A minibinder against a fish Ig-like domain-containing protein

The starting design is an 82-residue minibinder that lays its third and fourth helices across the strands and an adjoining loop of its target, an Ig-like domain-containing protein from Clupeocephala. All structures and changes in binding described here are computed, not measured.

Target sequence: MQTRTLLLTLTLTLGFSLMTTGEPLHAQCRVIWLFGIPCQDVFVSLVNQIKAWRGMSGCLTVGQRCLYELVSATPFHIVAKHTSRQWTSKQDLTFHLVATEESVCRVTGYSISKAWARLEDNGTTYCTLYNLVEGSGLVDAEGYKMYTNEWICLEYSTANCTIY

Starting design: QAEAAVRKLKSMSDDQRRRFRERFREFVREYASGDEEEIDFIIYLVDKVVFNAPDEVAVDTLKIAALFFDDPDELLSFILSQ

Predicted starting complex, target first:
């Protein structure tokens, strides 16, 4: 009785929260990066990584390092899409690049899931951004810094970007 | 100083907040480095996150917003002058 009652109350509470929030929110993540290298180098690195993960080869066994599509690229604005390996969710991605100094690039990454009624994101919107920065080697750039928090990037602190 | 700015923002009445939003958008356009998309993002950070988050997160988020200004103290000074 107590276990069944606890399960019923938990499920009712979760369902009630979803019903009372009004319009369901899309999972979203915003991250700000600093790189101590010129924005042109950051731009090339990100665009090349997006192109490298266009097909399925990056996720044959595990993870979601695949099925990226470059939509548009200018020296200061990159637009891309990501489709999950299971073809069940899609994310829209943007990177905004601003040179704060000749050799310092500030990048604002934005990822939003198209899946409207998701209960959990498991850090997917974070990982779709972070994996590009990590896979391109930009995490090793001089002056690398990352700024975000749980309020602007859903589930970022508990994400496992290797297996999400 | 960021802590005082958060307290100032959170103490605002609905009328004060509405007037703040109008003045803040003009301030961001004039002093932040970025285009309209980044201006909208800075406004989002303050209006939607700083006003609503617990104080520790609000302070952190305001410091993140300051990254978009050549002089981070400009943002804090503007807020404290309101």
């Amino acid at each position: 009785m107590q276990t069944r009652t606890l399960l019923l109350t938990l499920t009712l509470t979760l369902g009630f929260s979803l019903m009372t929030t009004g319009e369901p929110l899309h999972a979203q993540c915003r991250v700000i990066w600093l790189f101590g290298i010129p924005c042109q180098d950051v731009f090339v690195s990100l665009v090349n990584q997006i192109k490298a993960w266009r097909g399925m080869s990056g996720c044959l066994t595990v993870g979601q390092r695949c099925l990226y599509e470059l939509v548009s690229a200018t020296p200061f604005h990159i637009v891309a899409k990501h489709t999950s390996r299971q073809w069940t969710s899609k994310q829209d991605l943007t990177f905004h690049l601003v040179a704060t100094e000749e050799s310092v690039c500030r990048v604002t990454g934005y990822s939003i899931s198209k899946a409207w009624a998701r209960l959990e994101d498991n850090g997917t919107t974070y990982c779709t951004l972070y994996n590009l920065v990590e896979g391109s080697g930009l995490v090793d750039a001089e002056g690398y810094k990352m700024y975000t928090n749980e309020w602007i990037c859903l589930e970022y602190s508990t994400a496992n970007c290797t297996i999400y | 100083q960021a802590e005082a700015a958060v307290r100032k923002l959170k103490s605002m009445s609905d009328d004060q907040r509405r007037r703040f939003r109008e003045r803040f958008r003009e301030f961001v356009r004039e002093y932040a480095s970025g285009d309209e998309e980044e201006i909208d993002f800075i406004i989002y950070l303050v209006d939607k996150v700083v006003f609503n988050a617990p104080d520790e997160v609000a302070v952190d988020t305001l410091k993140i917003a300051a990254l978009f200004f050549d002089d981070p103290d400009e943002l804090l000074s503007f807020i404290l002058s309101q």

The binder's F41, I64 and F68 gather around target I32, while its E38 forms a salt bridge with target R106. Binder V49, A53, P54 and V57 surround W151 in the target loop. Each variant is compared with the template, the best design so far, and its edits are carried forward only if it improves on that template.

Per the model, Y44→V in helix 3 probably leaves affinity unchanged. The tyrosine rests against target R30, whereas valine finds no lasting partner, so this contact appears dispensable.

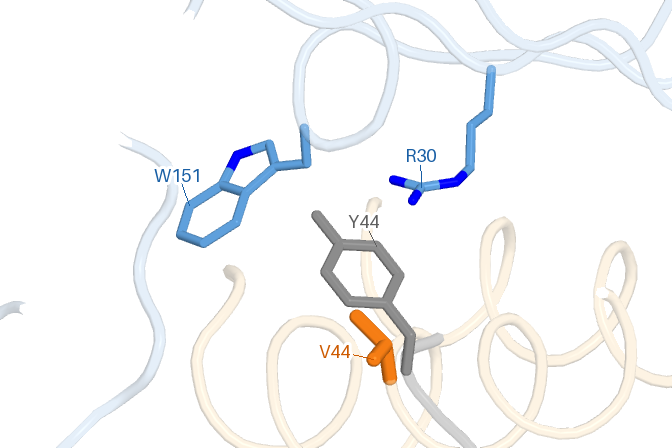
Y44→V near target R30 and W151, with the old side chain gray, the new one orange and target residues blue. The close-ups each come from a single predicted structure, whose polar contacts are dashed; a bond that most other predictions lack is treated as absent in the text.

The E38→R variant is expected to bind far more weakly than the template. Besides pairing with target R106, this helix 3 glutamate lies against target H96 and hydrogen-bonds to T108. Arginine gives up these contacts and brings a positive charge close to R106, which probably repels it.

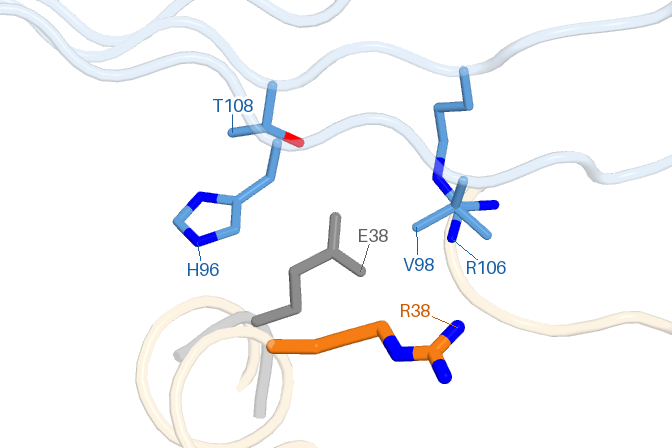
E38→R among target H96, V98, R106 and T108.

With A53→S and L67→Q, the binder is predicted to hold the target less tightly. Residue 53 still touches target W151, and residue 67 keeps its packing against target Y147 and its backbone hydrogen bond with R106. The contacts do not explain the loss, although both edits add polarity beside aromatic rings.

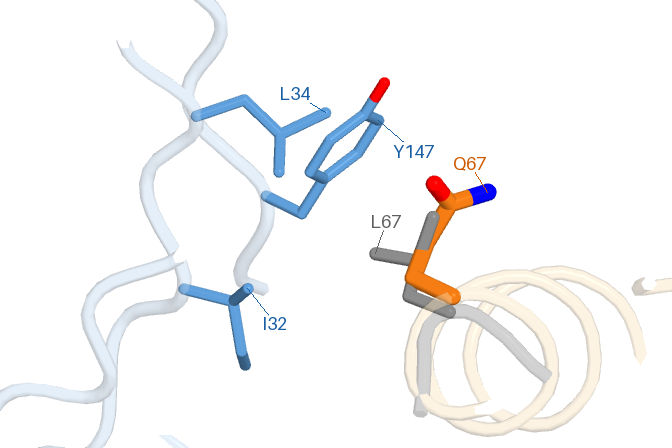
L67→Q beside target I32, L34 and Y147.

The binder is changed by E37→S and F68→K, and a large impairment of predicted binding follows. Serine keeps a hydrogen bond to target H96 but loses the packing there and the bond to target H77. Lysine still reaches target I32 and bonds to T108, yet places its charge near R106. Repulsion is plausible, though neither edit is tested alone.

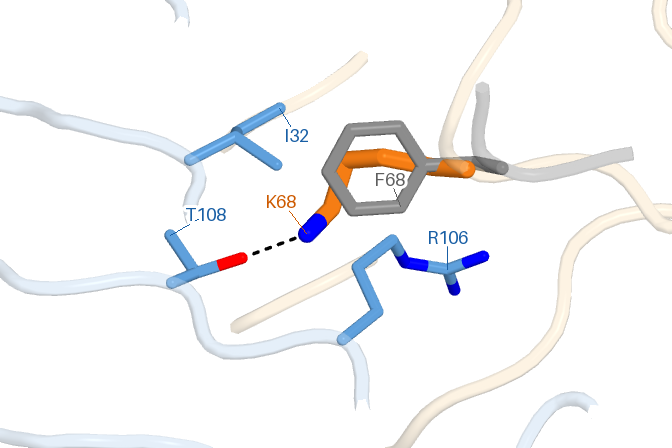
F68→K with target I32, R106 and T108.

According to the model, A53→L, in the loop between the contact helices, probably lowers affinity sharply. Leucine still meets target W151, but binder P54 no longer does. Farther off, binder F41 leaves target T108 and binder L67 gains target I32, suggesting that the added bulk shifts how the binder sits.

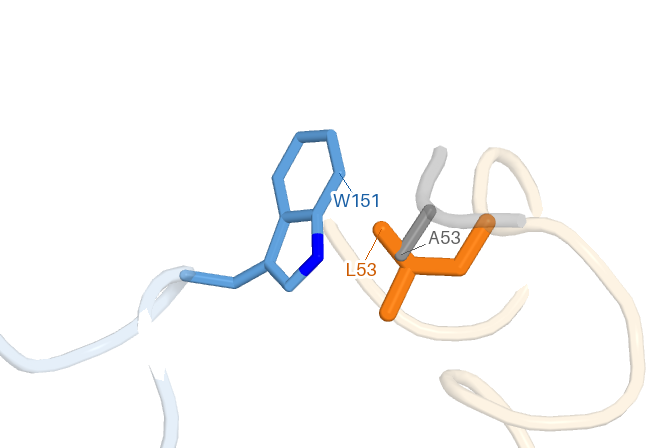
A53→L against target W151.

The variant with T61→Y and F68→S is expected to show far weaker binding. In the template, T61 hydrogen-bonds to target N149, and F68 lies against target I32 and R106. The variant cannot be placed reliably on the target, so its contacts offer no explanation.

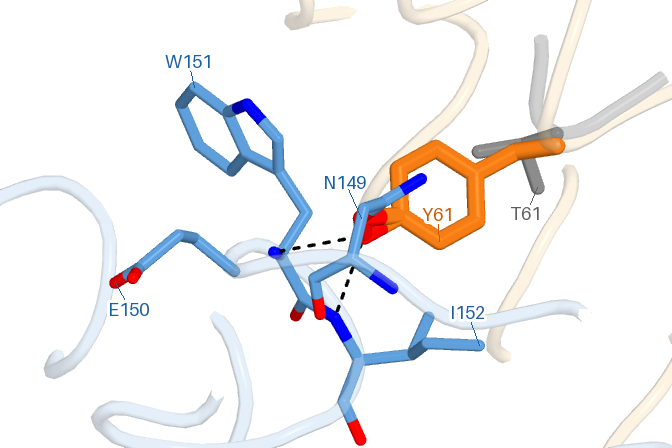
T61→Y near target N149, E150, W151 and I152.

Carrying V57→A and L67→Y in helix 4, the binder attaches less tightly in the prediction. Alanine still touches target W151, but binder V49 loses that ring. Tyrosine stays against target Y147 without the backbone bond to R106. Either loss could matter, and a new contact between binder E38 and target V98 apparently does not compensate.

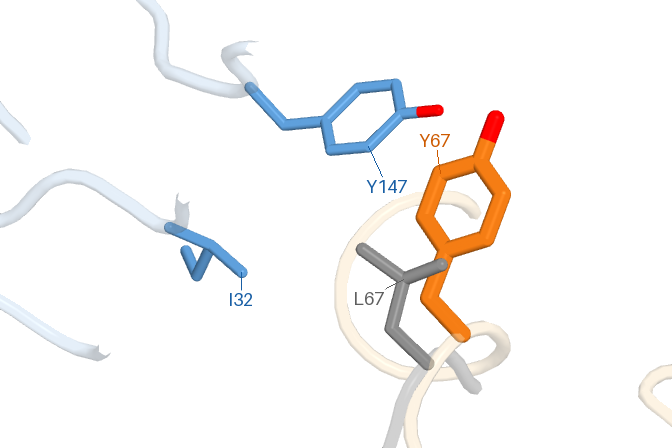
L67→Y beside target I32 and Y147.

The edits E38→Q and F41→Y are made together, and modelled binding suffers. Glutamine trades the salt bridge with target R106 for a hydrogen bond, keeps H96 and T108, and adds V98. Tyrosine retains target R30 and T108 but loses I32. The cost may lie in the lost charge, the lost nonpolar contact or both.

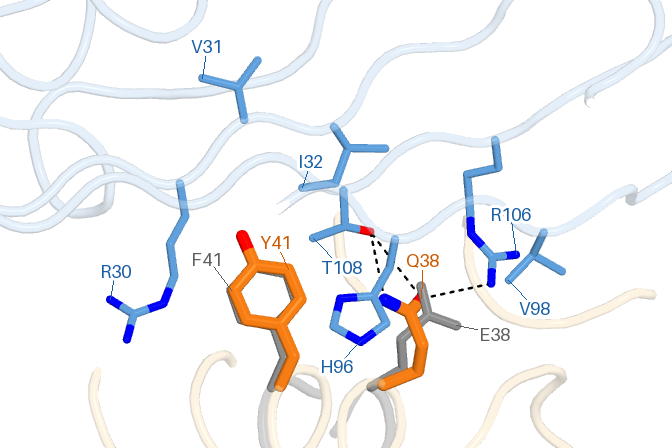
E38→Q and F41→Y with target R30, I32, H96, V98, R106 and T108.

Per the model, F68→L in helix 4 probably makes little difference to affinity. Leucine meets target I32 and R106 just as phenylalanine does, which suggests that a sizeable nonpolar side chain suffices without an aromatic ring.

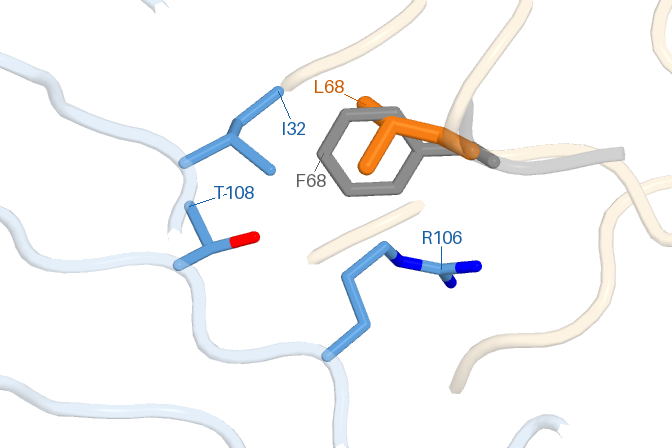
F68→L near target I32, R106 and T108, with the old binder laid onto the new pose.

The E38→H variant is expected to bind on par with the template. Histidine forfeits the salt bridge to target R106 but preserves the packing against H96 and the hydrogen bond to T108. A negative charge therefore seems optional here when those contacts survive.

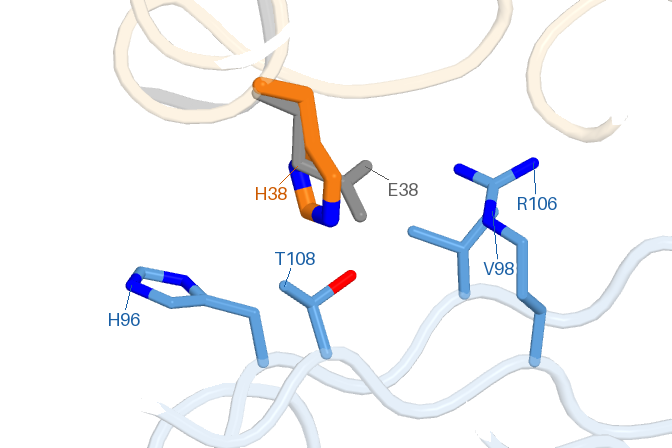
E38→H among target H96, V98, R106 and T108.

With F68→D, the binder is computed to bind far less tightly. Aspartate only grazes target I32, R106 and T108. Binder E38 also loses its salt bridge, and binder F41 comes away from target I32. An acid might seem to suit the nearby arginine, but it apparently cannot replace nonpolar packing.

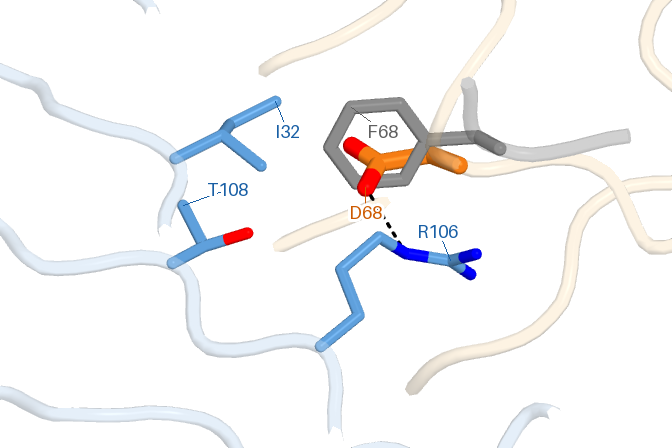
F68→D with target I32, R106 and T108.

The binder is changed by D35→S, in the loop before helix 3, and predicted binding improves. Aspartate hardly reaches target H96, whereas the small, neutral serine rests against it and forms a hydrogen bond, a likely source of the gain. Binder E38 takes over from F41 in packing against target T108, and binder L67 reaches target I32. This variant becomes the template.

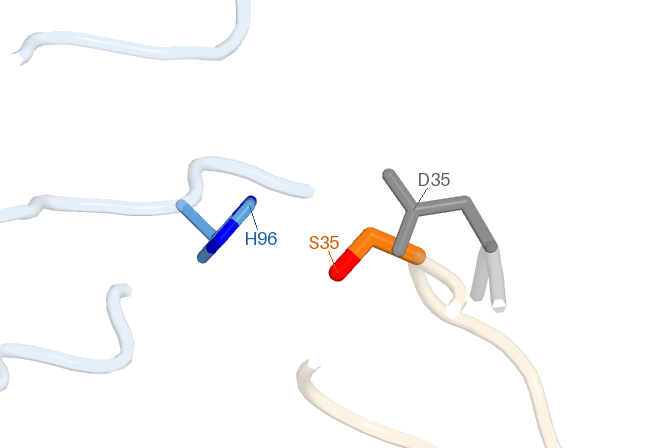
D35→S beside target H96.

By the model's estimate, S35→D with V57→K probably lowers affinity. The restored aspartate hydrogen-bonds to target H96 without nestling against it, and the packing recently gained by binder E38 and L67 disappears. Lysine, like valine, touches target W151. The reversion could account for the decline, leaving the lysine's effect uncertain.

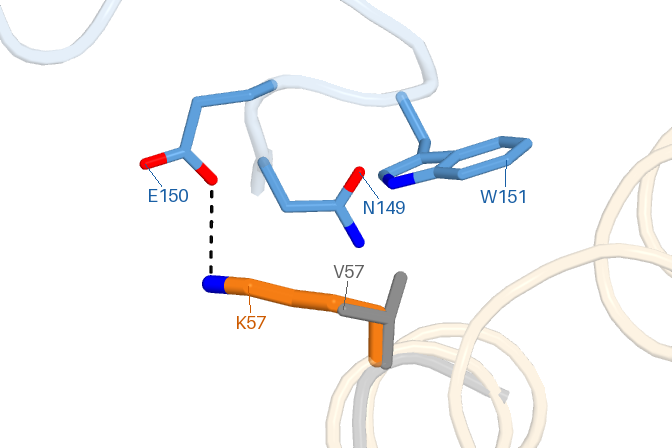
V57→K near target N149, E150 and W151.

The L67→F variant is expected to bind much more weakly than the template. Phenylalanine keeps target Y147 and the backbone bond to R106 but loses I32, and binder S33 loses a hydrogen bond to target R106. The rigid ring may fit this space less well than branched leucine.

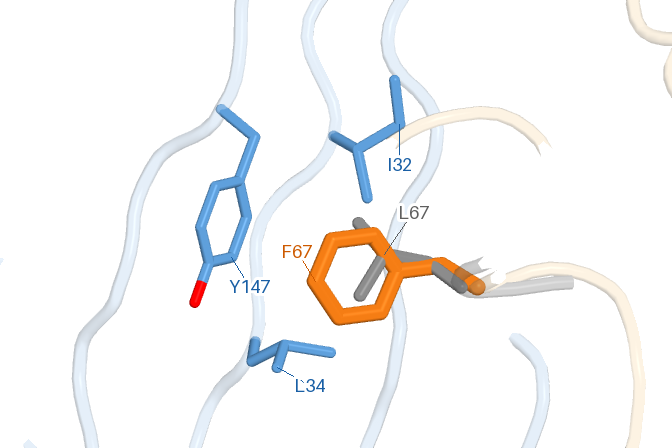
L67→F beside target I32, L34 and Y147.

Bearing F41→Y and I64→T, the binder has a far looser predicted hold. Tyrosine keeps target R30 and I32 and adds T108, while the smaller, polar threonine retains target I32 but loses Y147 and T148. Elsewhere, binder D60 loses its bond to target N149, and binder S35 and L67 stop packing against target H96 and I32, respectively. The contacts point toward position 64, without separating the edits.

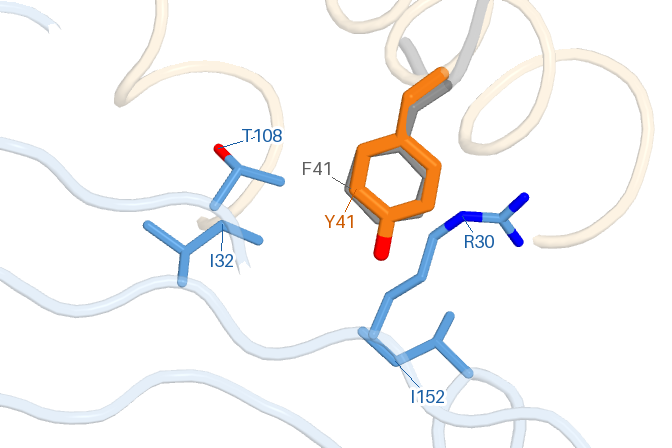
F41→Y among target R30, I32, T108 and I152.

The edit I64→L is made in helix 4, and computed binding weakens. Isoleucine spans target I32, Y147 and T148, but leucine reaches only Y147. Binder S35 also stops packing against target H96, though binder F41 regains target T108. Since the two side chains are isomers, the position of the branch probably matters.

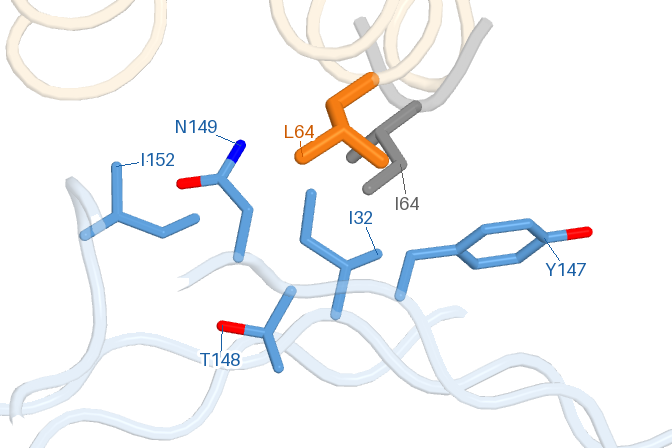
I64→L with target I32, Y147, T148, N149 and I152.

Per the model, S33→T with T61→S probably boosts affinity. Threonine preserves the binder loop's hydrogen bonds with target R106, serine preserves the bond from helix 4 to target N149, and binder F41 now touches target I152. Adding a methyl group at one site and removing one at the other may let the binder settle better, but neither edit can be credited alone. Both are kept.

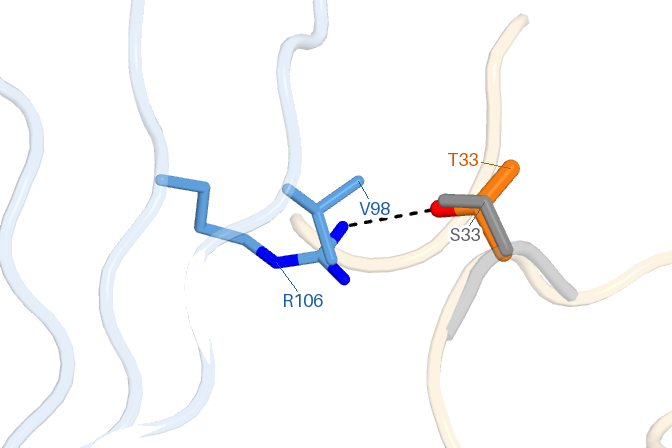
S33→T near target V98 and R106.

The best design overall carries S33→T, D35→S and T61→S, and is predicted to bind better than the starting design, with a confidently modelled interface.

Final design: QAEAAVRKLKSMSDDQRRRFRERFREFVREYATGSEEEIDFIIYLVDKVVFNAPDEVAVDSLKIAALFFDDPDELLSFILSQ

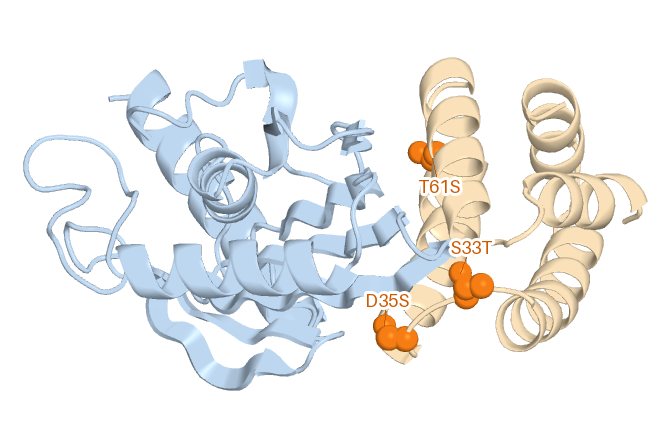
The final complex, with the target pale blue, the binder pale orange and the side chains that differ from the start as orange spheres.

For this target, the predictions favor a nonpolar center over I32 and Y147, supplied by binder F41, I64, L67 and either phenylalanine or leucine at 68. Shape appears to count alongside hydrophobicity, since leucine at 64 and phenylalanine at 67 both fall short. Around target W151, they favor keeping binder V49, P54 and V57, with a small alanine at 53. Binder position 44 can do without its ring.

At the polar edges, the favored arrangement has small hydroxyl-bearing residues at binder positions 33, 35 and 61, bonding to target R106, H96 and N149, respectively. Binder position 38 is served by glutamate or histidine, each lying against target H96 and bonding to T108. The predictions argue against positive charge near target R106 and, on the binder, against bulk at 53, aromatic rings at 67 and charged side chains at 68.